The starting design is a 117-residue nanobody that sits against a sterol carrier family protein from an unclassified Bifidobacterium, touching it with all three CDR loops. Structures and binding effects here are computed, not measured, and may be mistaken.

Target: MAAIREQDISKGMAALDQWRKATEAHRGEPLEARLTFSPSGMPRNTWAMAVRYSLYLLENKAPGPGVEVRVAPWGAVKILDGPASDPHNLTPPDVIELEPDVWLRLACGLTKWSEEKDAGRISAIIGERDDLSALLPLD

Starting nanobody: EVQLVESGGGLVQPGRSLTLSCAASGFTVRTGFMGWYRQAPGKQRELVAAISYLITYYADSVKGRFTISRDNAKNSIYLQMNSLRPEDTALYYCAAARRSLDEPDYWGQGTQVTVSS

This is the structural model for those sequences.
């Protein structure tokens, strides 16, 4: 199991569902409100499990070694075709790095890839692959 | 072979500052997924701060007081700890991960920080 341990899958599903439910009241809001949504009071473990499970879904949807998607501190996966990354990072792979709330808004479909990118919310892009919109949301 | 070597621990008075260092070999710090854990007596090990390529993370208990940083030339990460309190007394570990800092792949041996009058 790449992004989440098999024994944690049910916890991950529940955590992502909690995050998704938190977005429901905000889906009709203007873009600026949706781009700033981040649930208060959600436990660290729920954030961690939601991130890990959503990355697990992404990895299953588009398996491959070509692009590393990182959501620090809780997870990273490799997706899409391409050359394998070096674990020592001497020649970095294509990398996309996002804050957890940005990633989970995208995964739950509260925001679209272009909206977060145009707002400057995609924290880092290294390489040529800079558009995951076809893979989102992750139901 | 990955090795993480911590240094900079010691005994300090409350309100003072301390800087921890972690030198890495076999693992590139510039784009590494790394962090600091701590473990107080009788408590579970907890993630204190993390650094990835451009993102940092801090536990709520240390936000505003601790700063994680890196020096690519020395292949090292640091934890600047300001306004130290007795509750910060712990064994501090450097950790590195390929996927998640909740499940690090590599650990240092730890450096003790004791905050006491």
């Amino acid at each position: 199991m790449a992004a989440i341990r098999e024994q944690d899958i049910s916890k991950g599903m529940a955590a992502l569902d909690q995050w998704r439910k938190a977005t429901e009241a905000h889906r009709g809001e203007p873009l600026e409100a949706r781009l700033t949504f981040s649930p208060s009071g959600m436990p660290r473990n729920t954030w961690a499990m939601a991130v890990r499970y959503s990355l697990y879904l992404l990895e299953n949807k588009a398996p491959g070694p070509g692009v590393e998607v990182r959501v620090a501190p809780w997870g990273a996966v490799k997706i899409l075709d391409g050359p394998a990354s070096d674990p020592h990072n001497l020649t970095p792979p294509d990398v996309i790095e996002l804050e957890p709330d940005v990633w989970l808004r995208l995964a739950c479909g509260l925001t679209k890839w272009s909206e977060e990118k145009d707002a400057g919310r995609i924290s880092a892009i290294i390489g040529e692959r800079d558009d995951l919109s076809a893979l989102l949301p992750l139901d | 072979e990955v090795q993480l070597v911590e240094s900079g621990g010691g005994l300090v008075q409350p309100g003072r500052s301390l800087t921890l260092s972690c030198a890495a070999s076999g693992f590139t710090v510039r784009t590494g997924f790394m962090g600091w854990y701590r473990q107080a007596p009788g408590k579970q090990r907890e993630l204190v701060a993390a650094i990835s390529y451009l993102i940092t993370y801090y536990a709520d208990s240390v936000k505003g007081r601790f700063t994680i940083s890196r020096d690519n030339a020395k292949n090292s990460i640091y934890l600047q700890m300001n306004s130290l309190r007795p509750e910060d007394t712990a064994l501090y570990y450097c950790a590195a991960a390929r996927r998640s800092l909740d499940e690090p792949d590599y650990w240092g041996q730890g450096t003790q920080v004791t905050v006491s009058s």

Numbering is sequential along each chain. CDR2 meets the target strand carrying Glu97, CDR1 lies over the target's Ala72 and Pro73, and CDR3 follows the target backbone from Pro73 to Ala76 while pairing with nearby arginines. Each mutant is made from the template, the best design so far.

Mutant: Y53R+R99K; predicted classification: affinity-reducing. In the template, binder Tyr53 rests on target Ala124 and Ile126, while binder Arg99 forms a salt bridge with target Glu59 and hydrogen-bonds to the backbone of Ala2. The shorter lysine may miss these partners, but the mutant cannot be placed reliably.

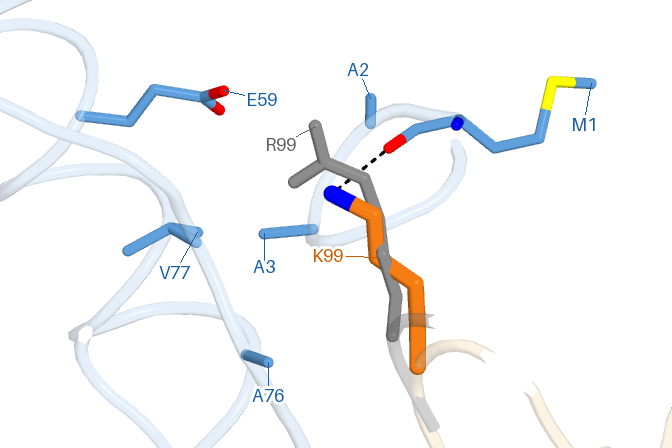
R99K near target Ala2, Glu59 and Ala76, with the old side chain gray, the new one orange and target residues blue. In every panel, a dashed line is a polar contact in that particular model; the discussion ignores those that don't recur across predictions.

Here is the call for Y53R+A97S: predicted binding is down. Binder Ala97 has no lasting target contact, so the visible risk is putting a charge where Tyr53 meets nonpolar side chains. With the mutant's pose uncertain, an indirect effect of the serine is also possible.

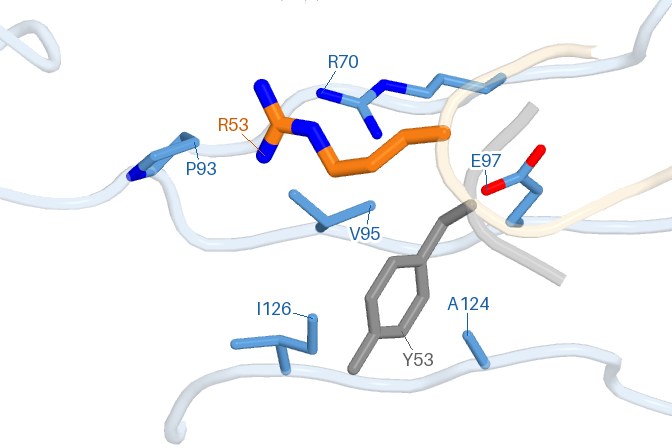
Y53R beside target Arg70, Ala124 and Ile126.

A97S+R99K: a worse binder, by prediction. Binder Tyr53 is intact this time, yet no dependable complex emerges. Disturbing the contacts of binder Arg99 could explain it, although these overlapping pairs isolate none of their edits.

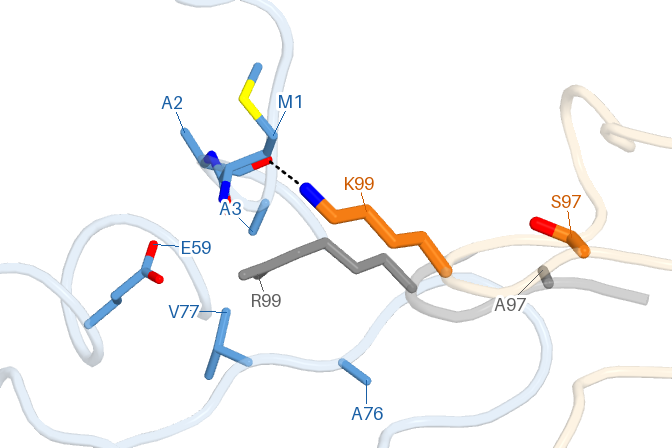
A97S+R99K with target Ala2, Glu59 and Ala76.

F33T+R99G is likely, relative to the template, detrimental to binding the target. Binder Phe33 covers target Ala72, Pro73 and Gly75, a surface threonine is probably too small to span. Glycine removes the binder's Arg99 side chain and may loosen CDR3. The new contacts remain unresolved.

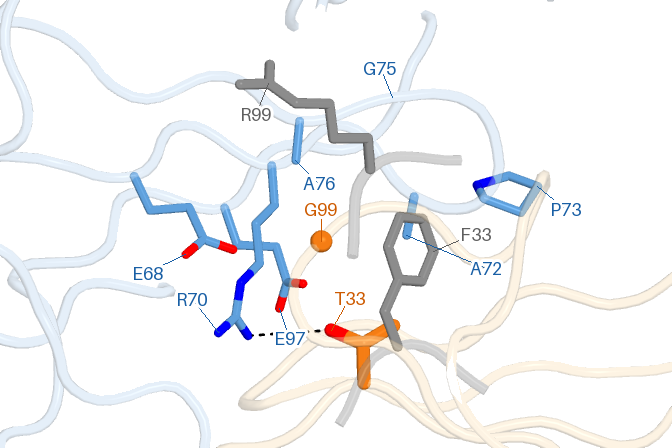
F33T+R99G with target Ala72, Pro73, Gly75 and Ala76.

G32Y+S52Y, compared with the template, is predicted to reduce affinity for the target. Binder Gly32 only grazes target Arg70, and binder Ser52 hydrogen-bonds to target Glu97. Two rings in place of small residues may crowd this region, though the mutant's placement is too doubtful to tell.

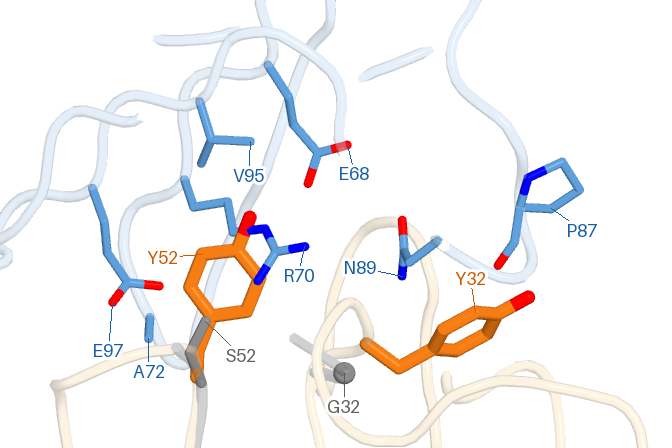
G32Y+S52Y laid onto the template's pose, near target Arg70 and Glu97.

Mutant: I55R+S100Y; predicted classification: affinity-reducing. Binder Ile55 nestles against target Ala72 and the Glu97 to Glu99 stretch, and binder Ser100 hydrogen-bonds to the backbone of target Trp74. Both replacements are larger and may not fit; no clear binding mode is found.

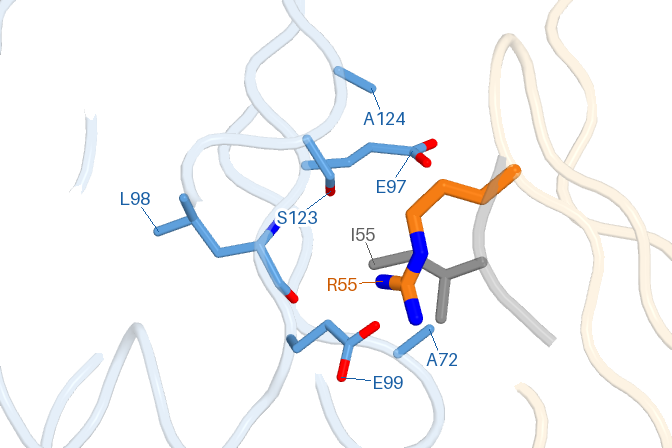
I55R among target Ala72, Glu97, Leu98 and Glu99.

Here is the call for I55N+Y57W: modelled binding is down. Asparagine makes the binder's Ile55 contact polar, and tryptophan enlarges the binder ring lying on target Pro73. Either could spoil the fit, and there is no trustworthy pose to consult.

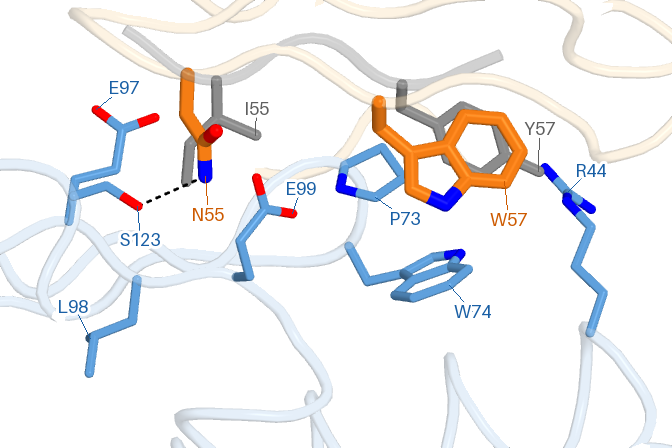
I55N+Y57W with target Pro73, Trp74 and Leu98.

T31Y+S52Q: expected to be a worse binder. The binder's Thr31 and Ser52 hydrogen-bond to target Asn89 and Glu97, respectively. The new geometry is uncertain, but longer side chains would plausibly overshoot these partners.

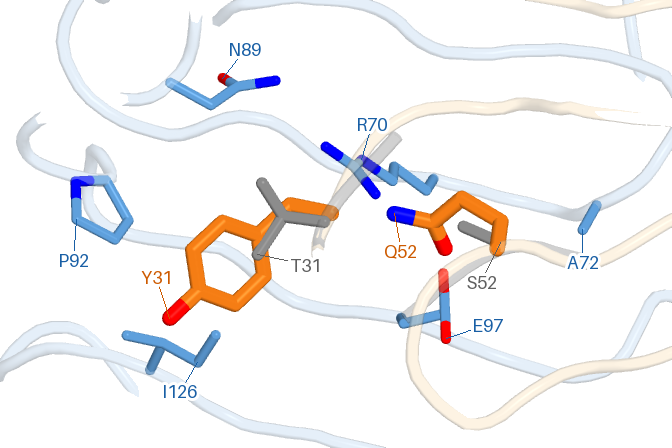
T31Y+S52Q laid onto the template's pose, near target Arg70, Asn89 and Glu97.

R98E+R99K is likely, relative to the template, strongly beneficial for binding the target. Binder Arg98 only brushes target Ala76, and its replacement glutamate has no steady partner. Binder Lys99 keeps the backbone hydrogen bond to target Ala76 and touches Met1, but gives up the Glu59 salt bridge and Ala2 contacts.

These contacts do not explain so large a gain. Less positive charge may suit the arginine-rich site, or CDR3 may settle differently. Since R99K also appears in two poorer mutants, R98E or the combination probably matters. Both edits enter the template.

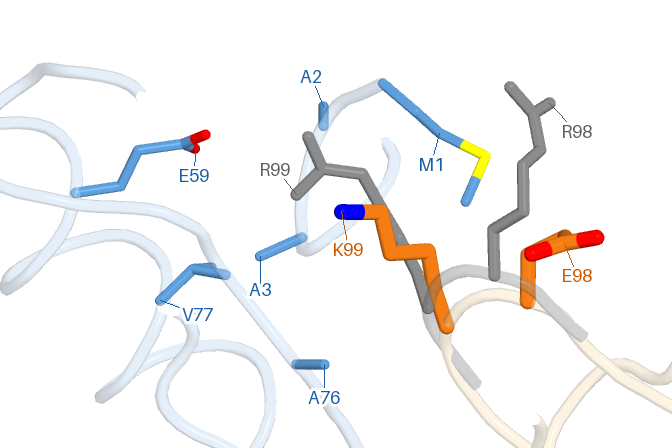
R98E+R99K with target Met1, Glu59 and Ala76.

I55L+D102E, compared with the new template, is predicted to reduce affinity sharply. Binder Asp102 forms salt bridges with target Arg44 and Arg52 and lies against Ala48 and Trp74, while binder Ile55 still adjoins target Leu98. Both edits preserve chemical character, yet the pose becomes unreliable, suggesting that length or branching matters at one or both positions.

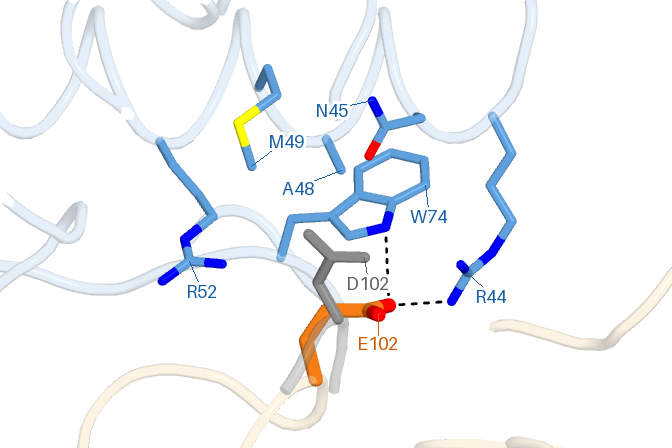
D102E among target Arg44, Ala48, Arg52 and Trp74.

Mutant: Y53L+S100Y; predicted classification: strongly affinity-reducing. Binder Leu53 keeps target Val95 and Ile126, loses Arg70, and adds Ala124 and a backbone hydrogen bond to Glu97. Binder Tyr100 trades the hydrogen bond to target Trp74 for one to the Ala3 backbone and leans on Arg52 and Gly75. The nanobody shifts: its Phe33 leaves target Gly75 and Ala76, and its Leu47 leaves target Trp74. These central losses seem to outweigh the new contacts.

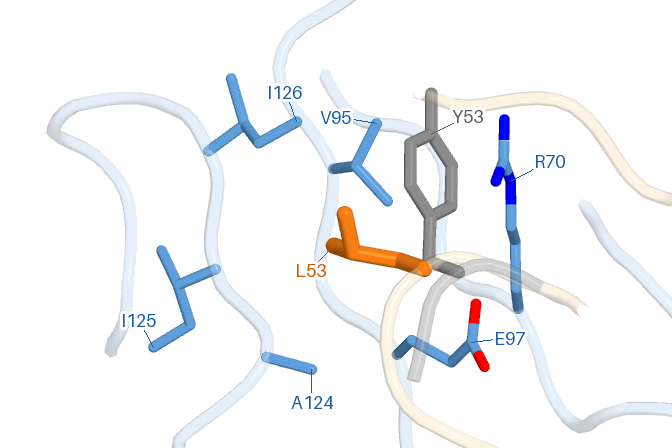
Y53L beside target Val95, Glu97, Ala124 and Ile126.

Here is the call for E98G+K99R: computed binding is far down. The binder regains Arg99 and loses Glu98, and no convincing complex forms. This fits a role for charge or loop shape, though the two edits cannot be separated.

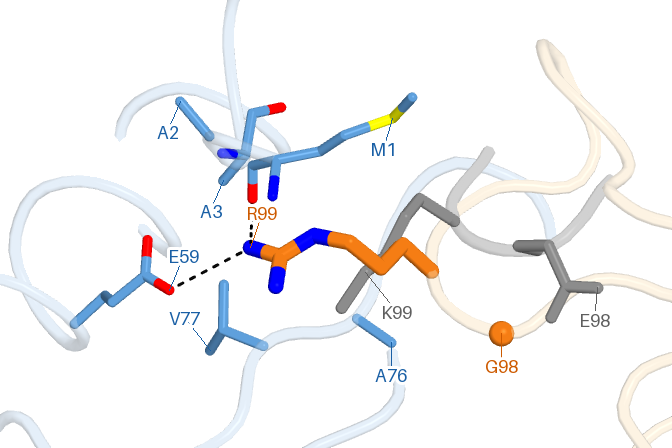
E98G+K99R with target Met1, Glu59 and Ala76.

K99Y+L101I: a much worse binder, by prediction. Binder Lys99 and Leu101 make backbone-to-backbone hydrogen bonds with target Ala76 and Pro73, respectively. A bulky ring or a beta-branched side chain might distort that pairing, but the mutant's arrangement is undetermined.

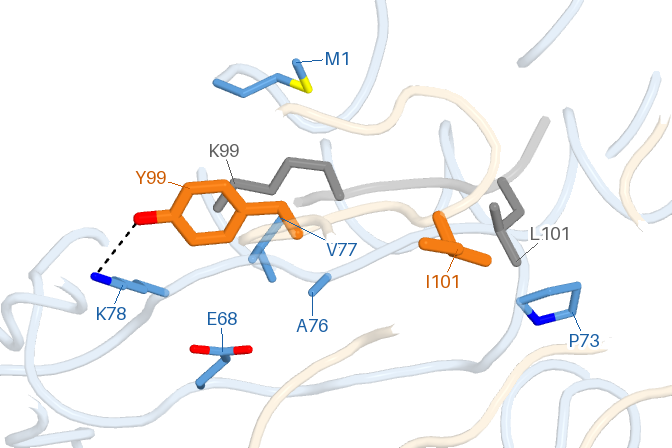
K99Y+L101I with target Met1, Pro73 and Ala76.

S100T+E103A is likely, relative to the template, very detrimental to binding the target. Alanine cannot make the salt bridges that join binder Glu103 to target Arg5 and Arg52, and threonine adds a methyl beside target Trp74. Any relief of repulsion from target Asp8 appears insufficient, and the mutant has no well-defined placement.

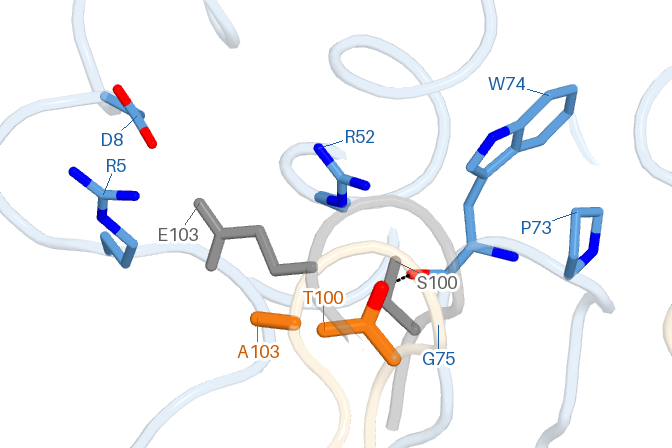
S100T+E103A with target Arg5, Asp8, Arg52 and Trp74.

G32Y+Y53R, compared with the template, is predicted to enhance affinity for the target. Binder Arg53 keeps the tyrosine's contacts with target Arg70 and Val95, loses Ile126, and adds a salt bridge to Glu68 and a backbone hydrogen bond to Glu97. Binder Tyr32, like the glycine, only skims target Arg70. Elsewhere, binder Leu47 gains target Pro73, and binder Thr31 loses its backbone bond to target Arg70.

The salt bridge plausibly outweighs the like charge of Arg70, though neither edit is isolated. Each appears earlier in poorer mutants, so the partner edit or the altered CDR3 probably matters. Both join the template.

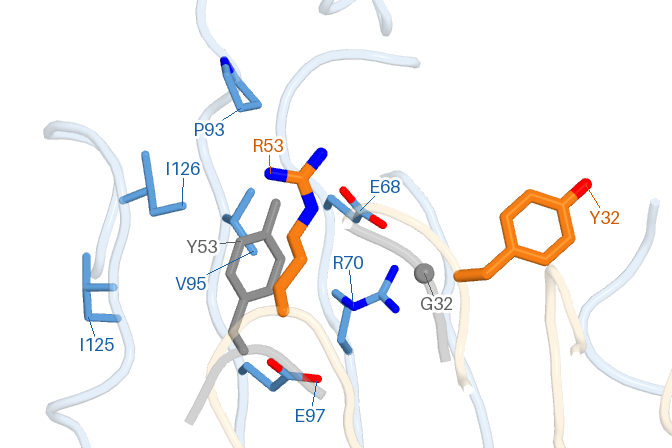
G32Y+Y53R with target Glu68, Arg70, Val95 and Glu97.

Mutant: F33Q+D102Y; predicted classification: strongly affinity-reducing. Binder Phe33 spreads across target Arg70, Ala72, Pro73, Gly75 and Ala76, and binder Asp102 pairs with target Arg52. Removing both the ring and the charge probably weakens two anchors, although no credible pose shows what replaces them.

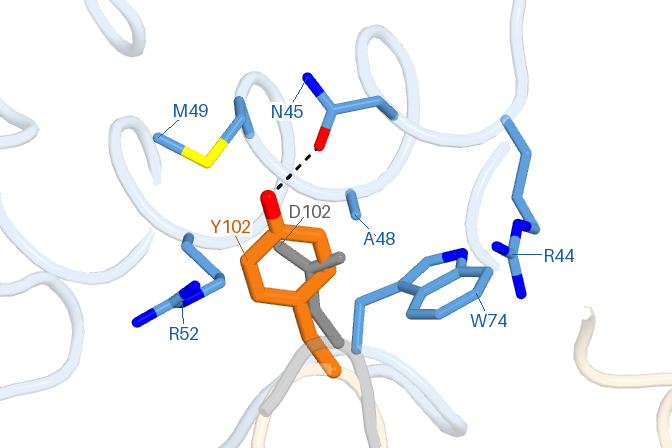
D102Y among target Arg44, Ala48, Arg52 and Trp74.

The best design overall is G32Y+Y53R+R98E+R99K, with a confidently modelled interface and predicted binding far better than that of the start.

Final nanobody: EVQLVESGGGLVQPGRSLTLSCAASGFTVRTYFMGWYRQAPGKQRELVAAISRLITYYADSVKGRFTISRDNAKNSIYLQMNSLRPEDTALYYCAAAEKSLDEPDYWGQGTQVTVSS

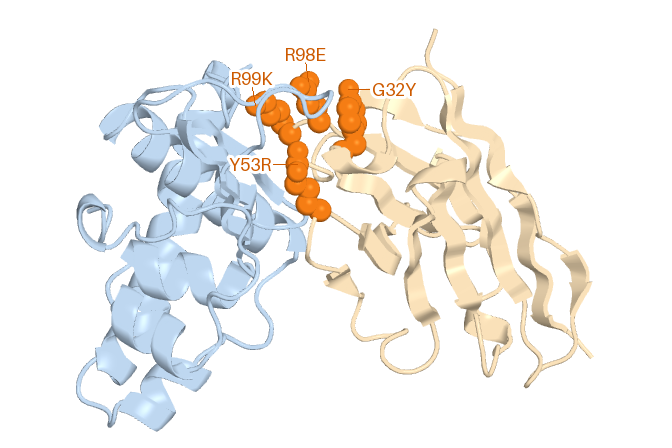
The whole final complex, target pale blue and binder pale orange, with the side chains of G32Y+Y53R+R98E+R99K as orange spheres.

The predictions favor a binder that surrounds target Pro73 with aromatic and aliphatic side chains, here Phe33, Leu47, Ala50, Tyr57 and Leu101. In CDR3, they favor backbone pairing through Lys99 and Leu101, a small hydroxyl at Ser100, and acidic Asp102 and Glu103 facing target Arg52, with Glu103 also reaching target Arg5. Binder Glu98 with Lys99 is preferred, even though the glutamate has no steady contact.

Around target Glu97, the favored binder offers a small hydrogen-bonding Ser52 and hydrophobic Leu54 and Ile55. Its Arg53 reaches target Glu68, a choice supported only alongside Tyr32 and the edited CDR3.

The changes to avoid in the binder are added bulk at 52 or 100, polar replacements at 33 or 55, and loss of the CDR3 acids; even the conservative I55L+D102E fares badly. All of these predicted preferences come from paired edits, so each is tentative for any single position.